Designing a minibinder for a Pseudomonas cupin protein

The target is a cupin domain-containing protein from Pseudomonas.

Target sequence: ILQEKPTQIVYKANELIDISDGAVTMKLVGRAHPSRAIAFLNEIYPPGADTGEEMLTHEGEETGILVEGRLELVVGMETFILEAGDSYYFESTKPHRFRNPFDAPARLISAATPANF

Starting minibinder: HLSLKEREEREEEESIQRQMRYLRKRALKNLKILEELVKSGASEREIENTKYRILYILSPFKFLGRRSKNPEVRKAAKEFADYIERKVEEALSQ

The predicted pose of the binder on its target:
Amino acid sequence: ILQEKPTQIVYKANELIDISDGAVTMKLVGRAHPSRAIAFLNEIYPPGADTGEEMLTHEGEETGILVEGRLELVVGMETFILEAGDSYYFESTKPHRFRNPFDAPARLISAATPANF
Amino acid sequence: HLSLKEREEREEEESIQRQMRYLRKRALKNLKILEELVKSGASEREIENTKYRILYILSPFKFLGRRSKNPEVRKAAKEFADYIERKVEEALSQ
């Protein structure tokens, strides 16, 4: 029987939850918060990586800052190229997709609410 | 002939169906991985990572189960999310 873990406040880089399921590395902050309101992610997009073939739609809002590289963002019918230092905000119910069509890795720090867990 | 609004609604519904089919495959794949990790006595960390990955994949199903305008989509999404969550709990109780 697994023991319930105490609430942890600080997470080392190697303690993030690895929810990667494809070419994009996705690491989630916070293991011990079963009712968390915020999903906070450290994402790495190697060249050619994307969030998948299909546009994503889900509840809530999301925002992020691109800290390294360049990244293509499609929201609804609009396409944007993010460069390092750029940020975004959109309602997640709009179809959206991230892709790195460039030749260097991109690193995105993102947040979404609700956490959808 | 369909109006512009009706064409957009039909295209949106088709996109939702494609998304659901794609995400179902990913959820089932990761459930099998979870079951294998538990059976093999893998680390608590590996098991936890896989559990959260599955829960993250289920997010669109939970949204559609609450909010889709199509009652068939609501029912299918809710049933799948409930099924996967039950299987996860069963695997972890081993």

Every structure and every change in binding described here is a computational prediction, unconfirmed by measurement.

1. Which way does Y56→R, in the binder's second helix, shift predicted affinity? Result: Sharply downward. The tyrosine rests against the target's I19 and M26. Arginine keeps those neighbours and also reaches target F117, but all of these are hydrophobic. Replacing an aromatic ring with a charge in such greasy surroundings probably costs more than the added contact repays.

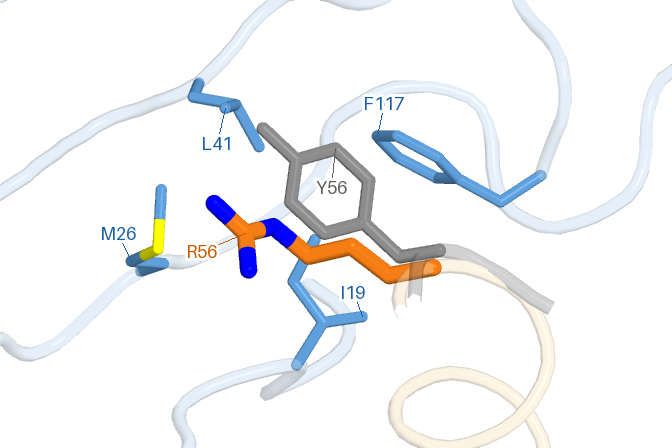
Y56→R near target I19, M26, L41 and F117, with the old side chain in gray, the new one in orange and target residues in blue. Only one of the repeated predictions is pictured each time, with dashes for its possible hydrogen bonds; the text follows the consensus of the predictions, so the two can differ.

2. Is the R53→L mutant, also in helix 2, predicted to bind more strongly? Result: Yes, it appears to. Arginine hydrogen-bonds to the target backbone at D18 and S20; leucine gives that up but stays against I19 and D21. Elsewhere, binder Q19 gains a hydrogen bond to target T57, and binder Y52 one to the backbone of target A32. These gains may outweigh the lost bonds, which include binder N30's to target D21. This becomes the best design so far.

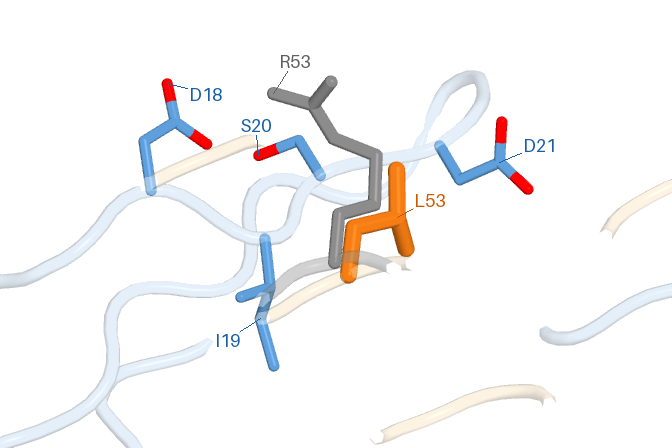
R53→L beside target D18, I19, S20 and D21.

3. Do R18→H in helix 1, with N49→E and F63→Y in helix 2, favour or disfavour the modelled complex? Result: They strongly disfavour it. Histidine trades arginine's salt bridge with target E54 for a hydrogen bond. Glutamate keeps the bond to target D18's backbone but brings a negative charge beside that acid, while tyrosine touches the same residues as phenylalanine. Binder Q19 also lets go of target T57. No single swap can be blamed, and all three are dropped.

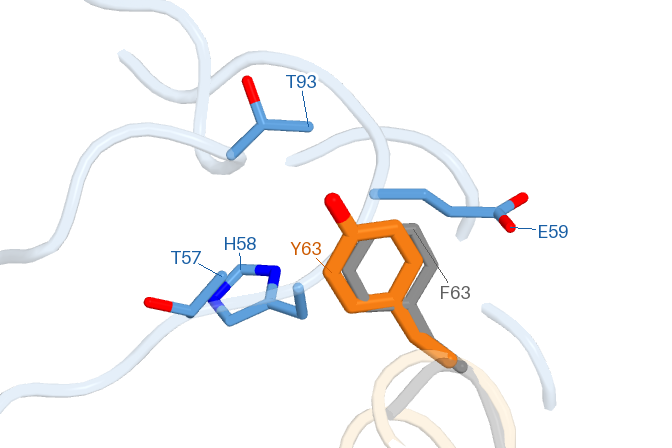
F63→Y with target T57, H58, E59 and T93.

4. What does K69→I, in a binder loop, do to predicted affinity? Result: It is likely unchanged. Neither side chain makes lasting contact with the target, which probably explains why trading a charge for a hydrophobic group matters so little. Binder Y56 merely shifts from target N116 to F117. The lysine stays.

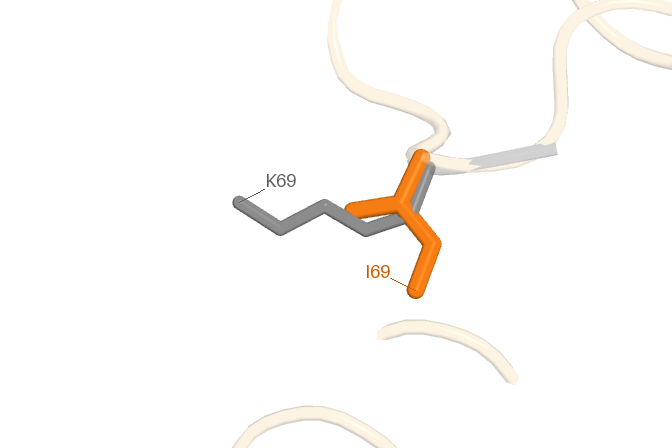
K69→I, with no target residue near enough to draw.

5. Is a mutant combining Y52→L, L53→R and L55→K in helix 2 expected to bind more tightly? Result: No, it appears to bind far more weakly. Leucine at 52 still touches target I17, A32 and F117, but loses L28, R31 and the hydrogen bond to A32. R53 recovers its backbone bonds, and K55 puts a charge beside target F117. Binder E48 and N49 also lose their hold on target R31 and D18, respectively. The smaller side chain at 52 is a plausible cause, though not isolated here. None is kept.

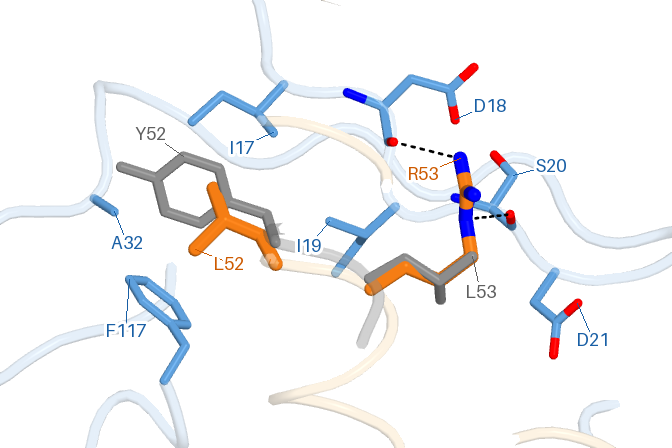
Y52→L and L53→R among target I17, D18, I19, S20, D21, A32 and F117.

6. Does L53→Y favour or disfavour complex formation in the prediction? Result: It is heavily disfavoured. Tyrosine keeps leucine's contacts with target I19 and D21 and even hydrogen-bonds to D21. However, binder K29 loses its salt bridge to that aspartate, and binder Y22 loses touch with target E54. A broad, rigid ring may fit this loop less well than leucine or flexible arginine. Leucine stays.

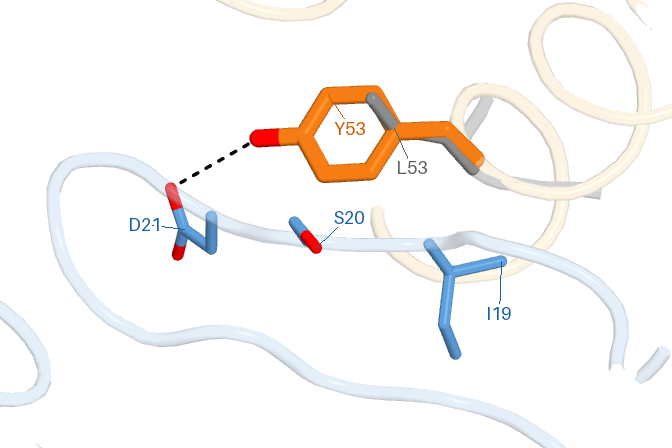
L53→Y next to target I19, S20 and D21.

7. Where do R18→I, Y52→P and L55→Y together move predicted affinity? Result: Far downward. The mutant has no reliable bound structure, so only the old contacts can guide us. Isoleucine cannot replace the salt bridge to target E54, and tyrosine adds bulk where leucine meets target F117. Proline removes the widely connected ring at 52 and tends to disrupt helices. Any of these could contribute, and none goes forward.

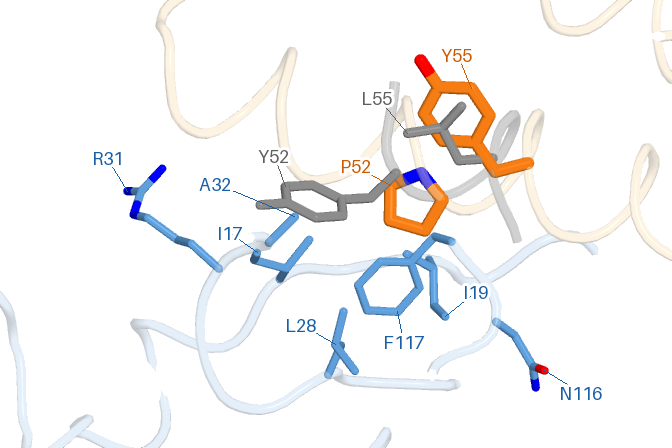
Y52→P and L55→Y overlaid on the earlier design's pose, with target I17, I19, L28, R31, A32, N116 and F117.

8. Is the mutant with K29→R in helix 1, plus N49→Y and Y52→L, predicted to be a stronger binder? Result: No, it looks much weaker. Its placement on the target is too uncertain to read new contacts. Arginine preserves the charge that K29 offers target D21, but tyrosine is much larger than the asparagine bonded to target D18's backbone, and position 52 again loses its ring. Their effects cannot be separated, and the set is discarded.

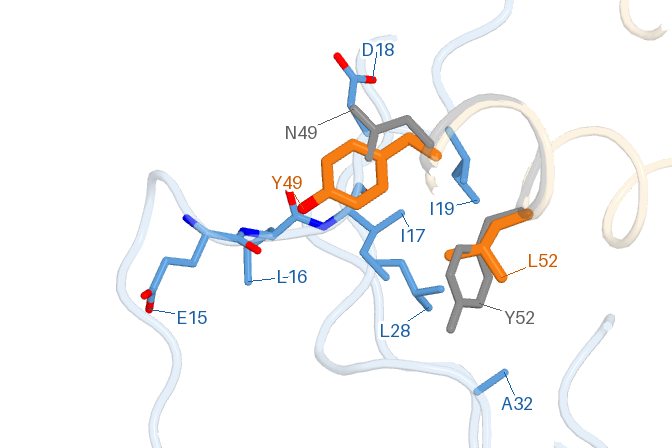
Y52→L and N49→Y overlaid on the earlier design's pose, with target E15, L16, I17, D18, I19, L28 and A32.

9. Is the modelled complex helped or hindered by P60→N in helix 2? Result: Hindered. Proline only grazes target T57 and H58, and asparagine only H58, so direct contacts explain little. Binder R18 sits less closely against target E54, and binder Y56 moves from target N116 to F117. Proline may give the helix a shape that suits this surface, and it stays.

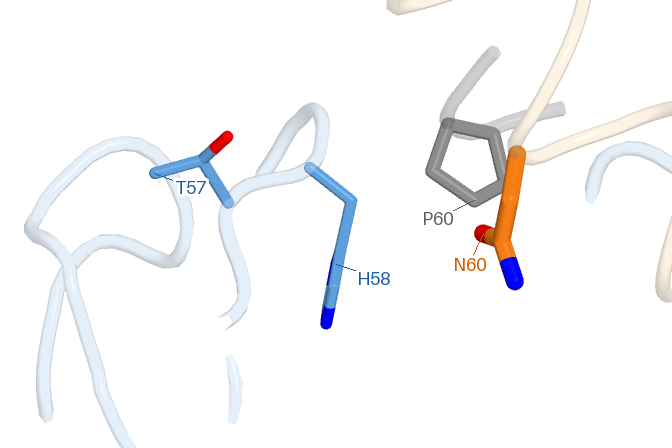
P60→N near target T57 and H58.

10. In which direction does Y52→L alone push predicted affinity? Result: Steeply down. The tyrosine nestles among target I17, L28, R31, A32 and F117 and hydrogen-bonds to A32's backbone. With leucine, no dependable binding arrangement emerges. Leucine is shorter and has no hydroxyl, so hydrophobicity alone seems insufficient here. This swap could account for much of the predicted loss in mutants 5 and 8. Y52 is retained.

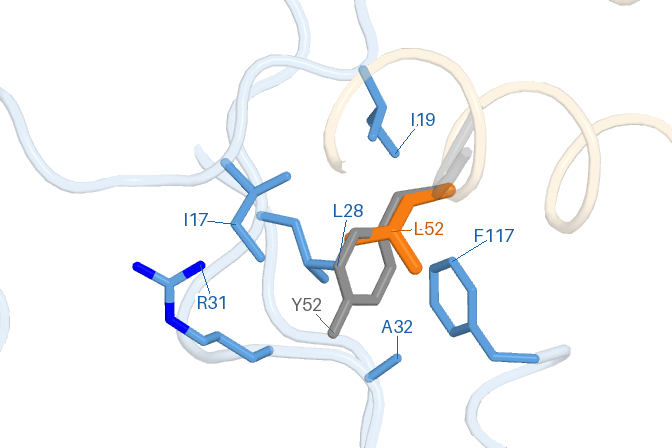
Y52→L surrounded by target I17, I19, L28, R31, A32 and F117.

11. Are L53→R and I57→L in helix 2, with N70→D in a loop, predicted to strengthen binding? Result: Yes, the mutant appears to bind more strongly. R53 again hydrogen-bonds to the backbone of target D18 and S20. Binder R26 and N30 regain contacts with target D21, while binder K29 loses its salt bridge there. Position 57 only brushes D21 before and after, and position 70 has no lasting target contact.

Since R53 is the starting residue, the advance over the starting design belongs to I57→L and N70→D, singly or together. Contacts do not show why, though leucine generally suits helices better than isoleucine. All three swaps enter the best design so far.

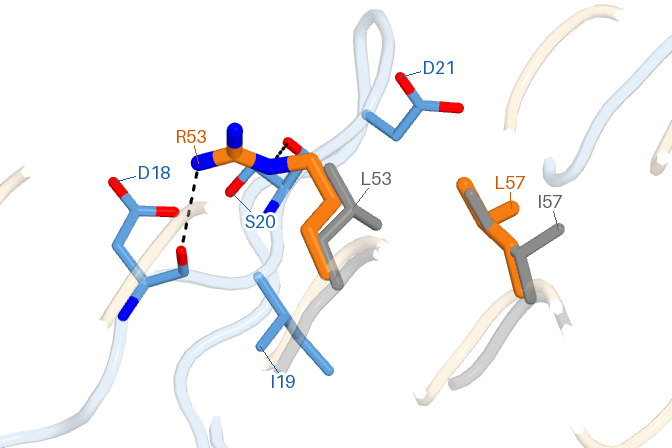
L53→R and I57→L alongside target D18, I19, S20 and D21.

12. Do Q19→A in helix 1, with R53→I and L64→F in helix 2, favour or disfavour the predicted complex? Result: They disfavour it greatly. No trustworthy bound structure is found. Alanine cannot make glutamine's hydrogen bonds to target T57, isoleucine cannot make arginine's to target D18 and S20, and phenylalanine enlarges a side chain already touching T57. Leucine does well at 53 without those bonds, so their loss is unlikely to be the whole story. None is adopted.

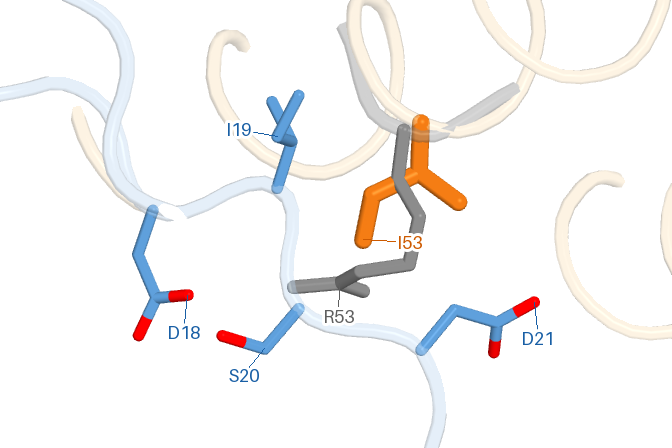
R53→I by target D18, I19, S20 and D21.

13. How does R18→H by itself shift predicted affinity? Result: Downward. Histidine still touches target E54, but a hydrogen bond replaces the salt bridge, and binder Y52 loses its bond to target A32. Shorter and mostly uncharged, histidine is probably a poorer partner for glutamate, which may explain part of mutant 3's decline. Arginine stays.

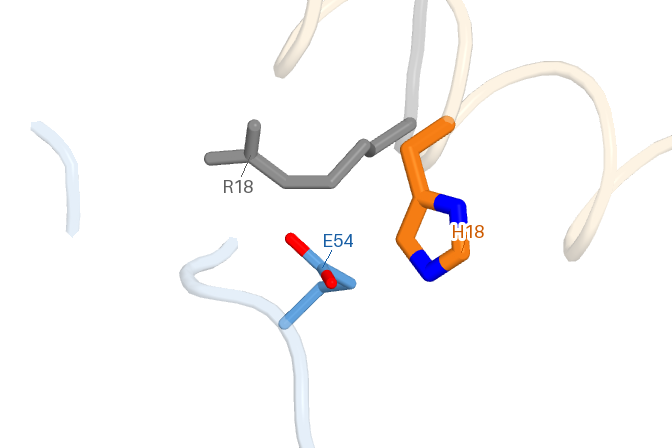
R18→H facing target E54.

14. Is the F63→W mutant expected to bind more strongly? Result: No, it appears comparable. Tryptophan keeps phenylalanine's contacts with target H58, E59 and T93 and extends to T57. Meanwhile binder L64 loses touch with T57, and binder R66 loses its salt bridge to E59. The gains and losses may simply cancel, and F63 remains.

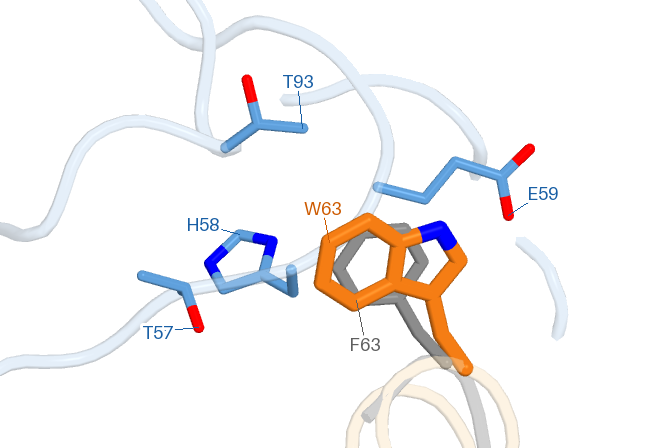
F63→W against target T57, H58, E59 and T93.

15. Is complex formation predicted to be favoured or disfavoured by Q19→N? Result: Disfavoured. Glutamine lies against target L56 and hydrogen-bonds to both the backbone and side chain of T57. Asparagine instead touches target E54 and bonds to M55's backbone. The same amide, one carbon shorter, apparently cannot reach T57, and a new salt bridge from binder E44 to target K5 does not compensate. Glutamine is kept.

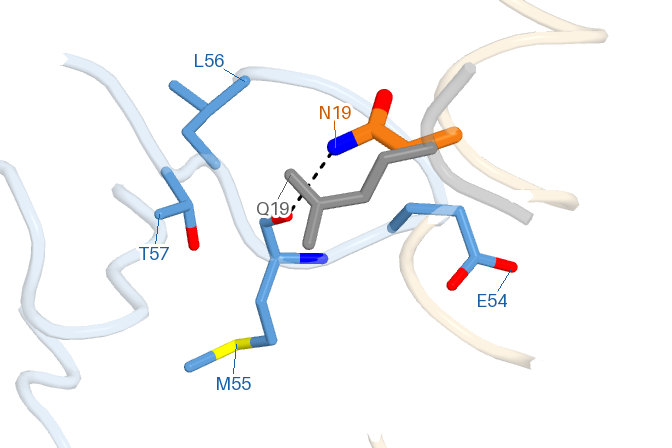
Q19→N with target E54, M55, L56 and T57.

16. Which way does L55→K, on its own, move predicted affinity? Result: It likely drops. Both side chains touch target F117, but lysine brings a charged tip to a spot where nonpolar leucine probably suits the ring better. Binder Q19 also loses a hydrogen bond to target T57. Leucine stays.

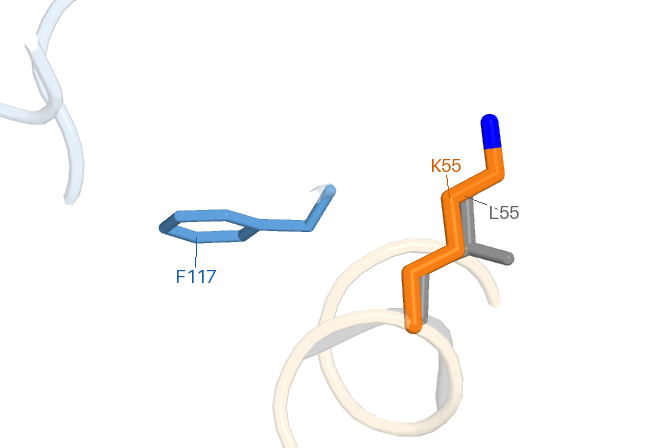
L55→K beside target F117.

The best design overall is mutant 11, which differs from the start only by I57→L and N70→D. It is predicted to bind far better than the starting design, and its interface is modelled with confidence.

Final minibinder: HLSLKEREEREEEESIQRQMRYLRKRALKNLKILEELVKSGASEREIENTKYRILYLLSPFKFLGRRSKDPEVRKAAKEFADYIERKVEEALSQ

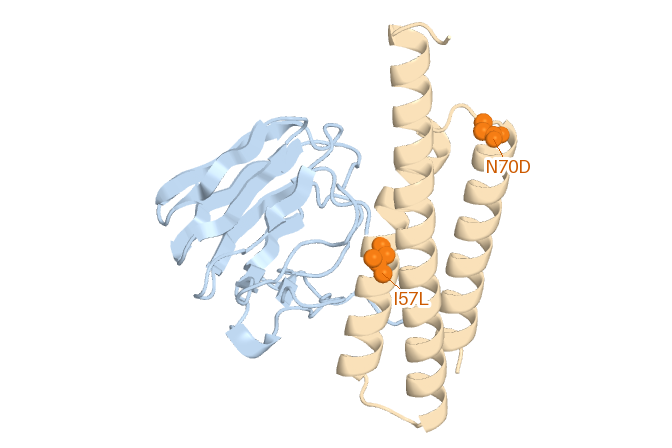
The whole final complex, with the target in pale blue, the binder in pale orange and side chains that differ from the start as orange spheres.

So what does this target want? The predictions favour a hydrophobic centre on binder helix 2: tyrosine at 52, reaching from target I17 and L28 to A32's backbone, Y56 against target I19, M26 and F117, and L55 beside F117. An aromatic ring at 63, either phenylalanine or tryptophan, suits target H58, E59 and T93.

Around that centre, they favour polar side chains with the right charge and reach: binder R18 for target E54, and binder Q19 for target T57. In the final model, binder R26, N30, N49 and R53 hold the target's D18–D21 loop, while binder E48 and R66 pair with target R31 and E59, though only position 53 among these is varied alone. It accepts arginine or leucine, depending on context. Binder P60 and the L57/D70 pair are also favoured despite little direct contact.

The predictions argue against leucine at 52, a positive charge at 55 or 56, tyrosine at 53, asparagine at 60, and shortening 18 to histidine or 19 to asparagine.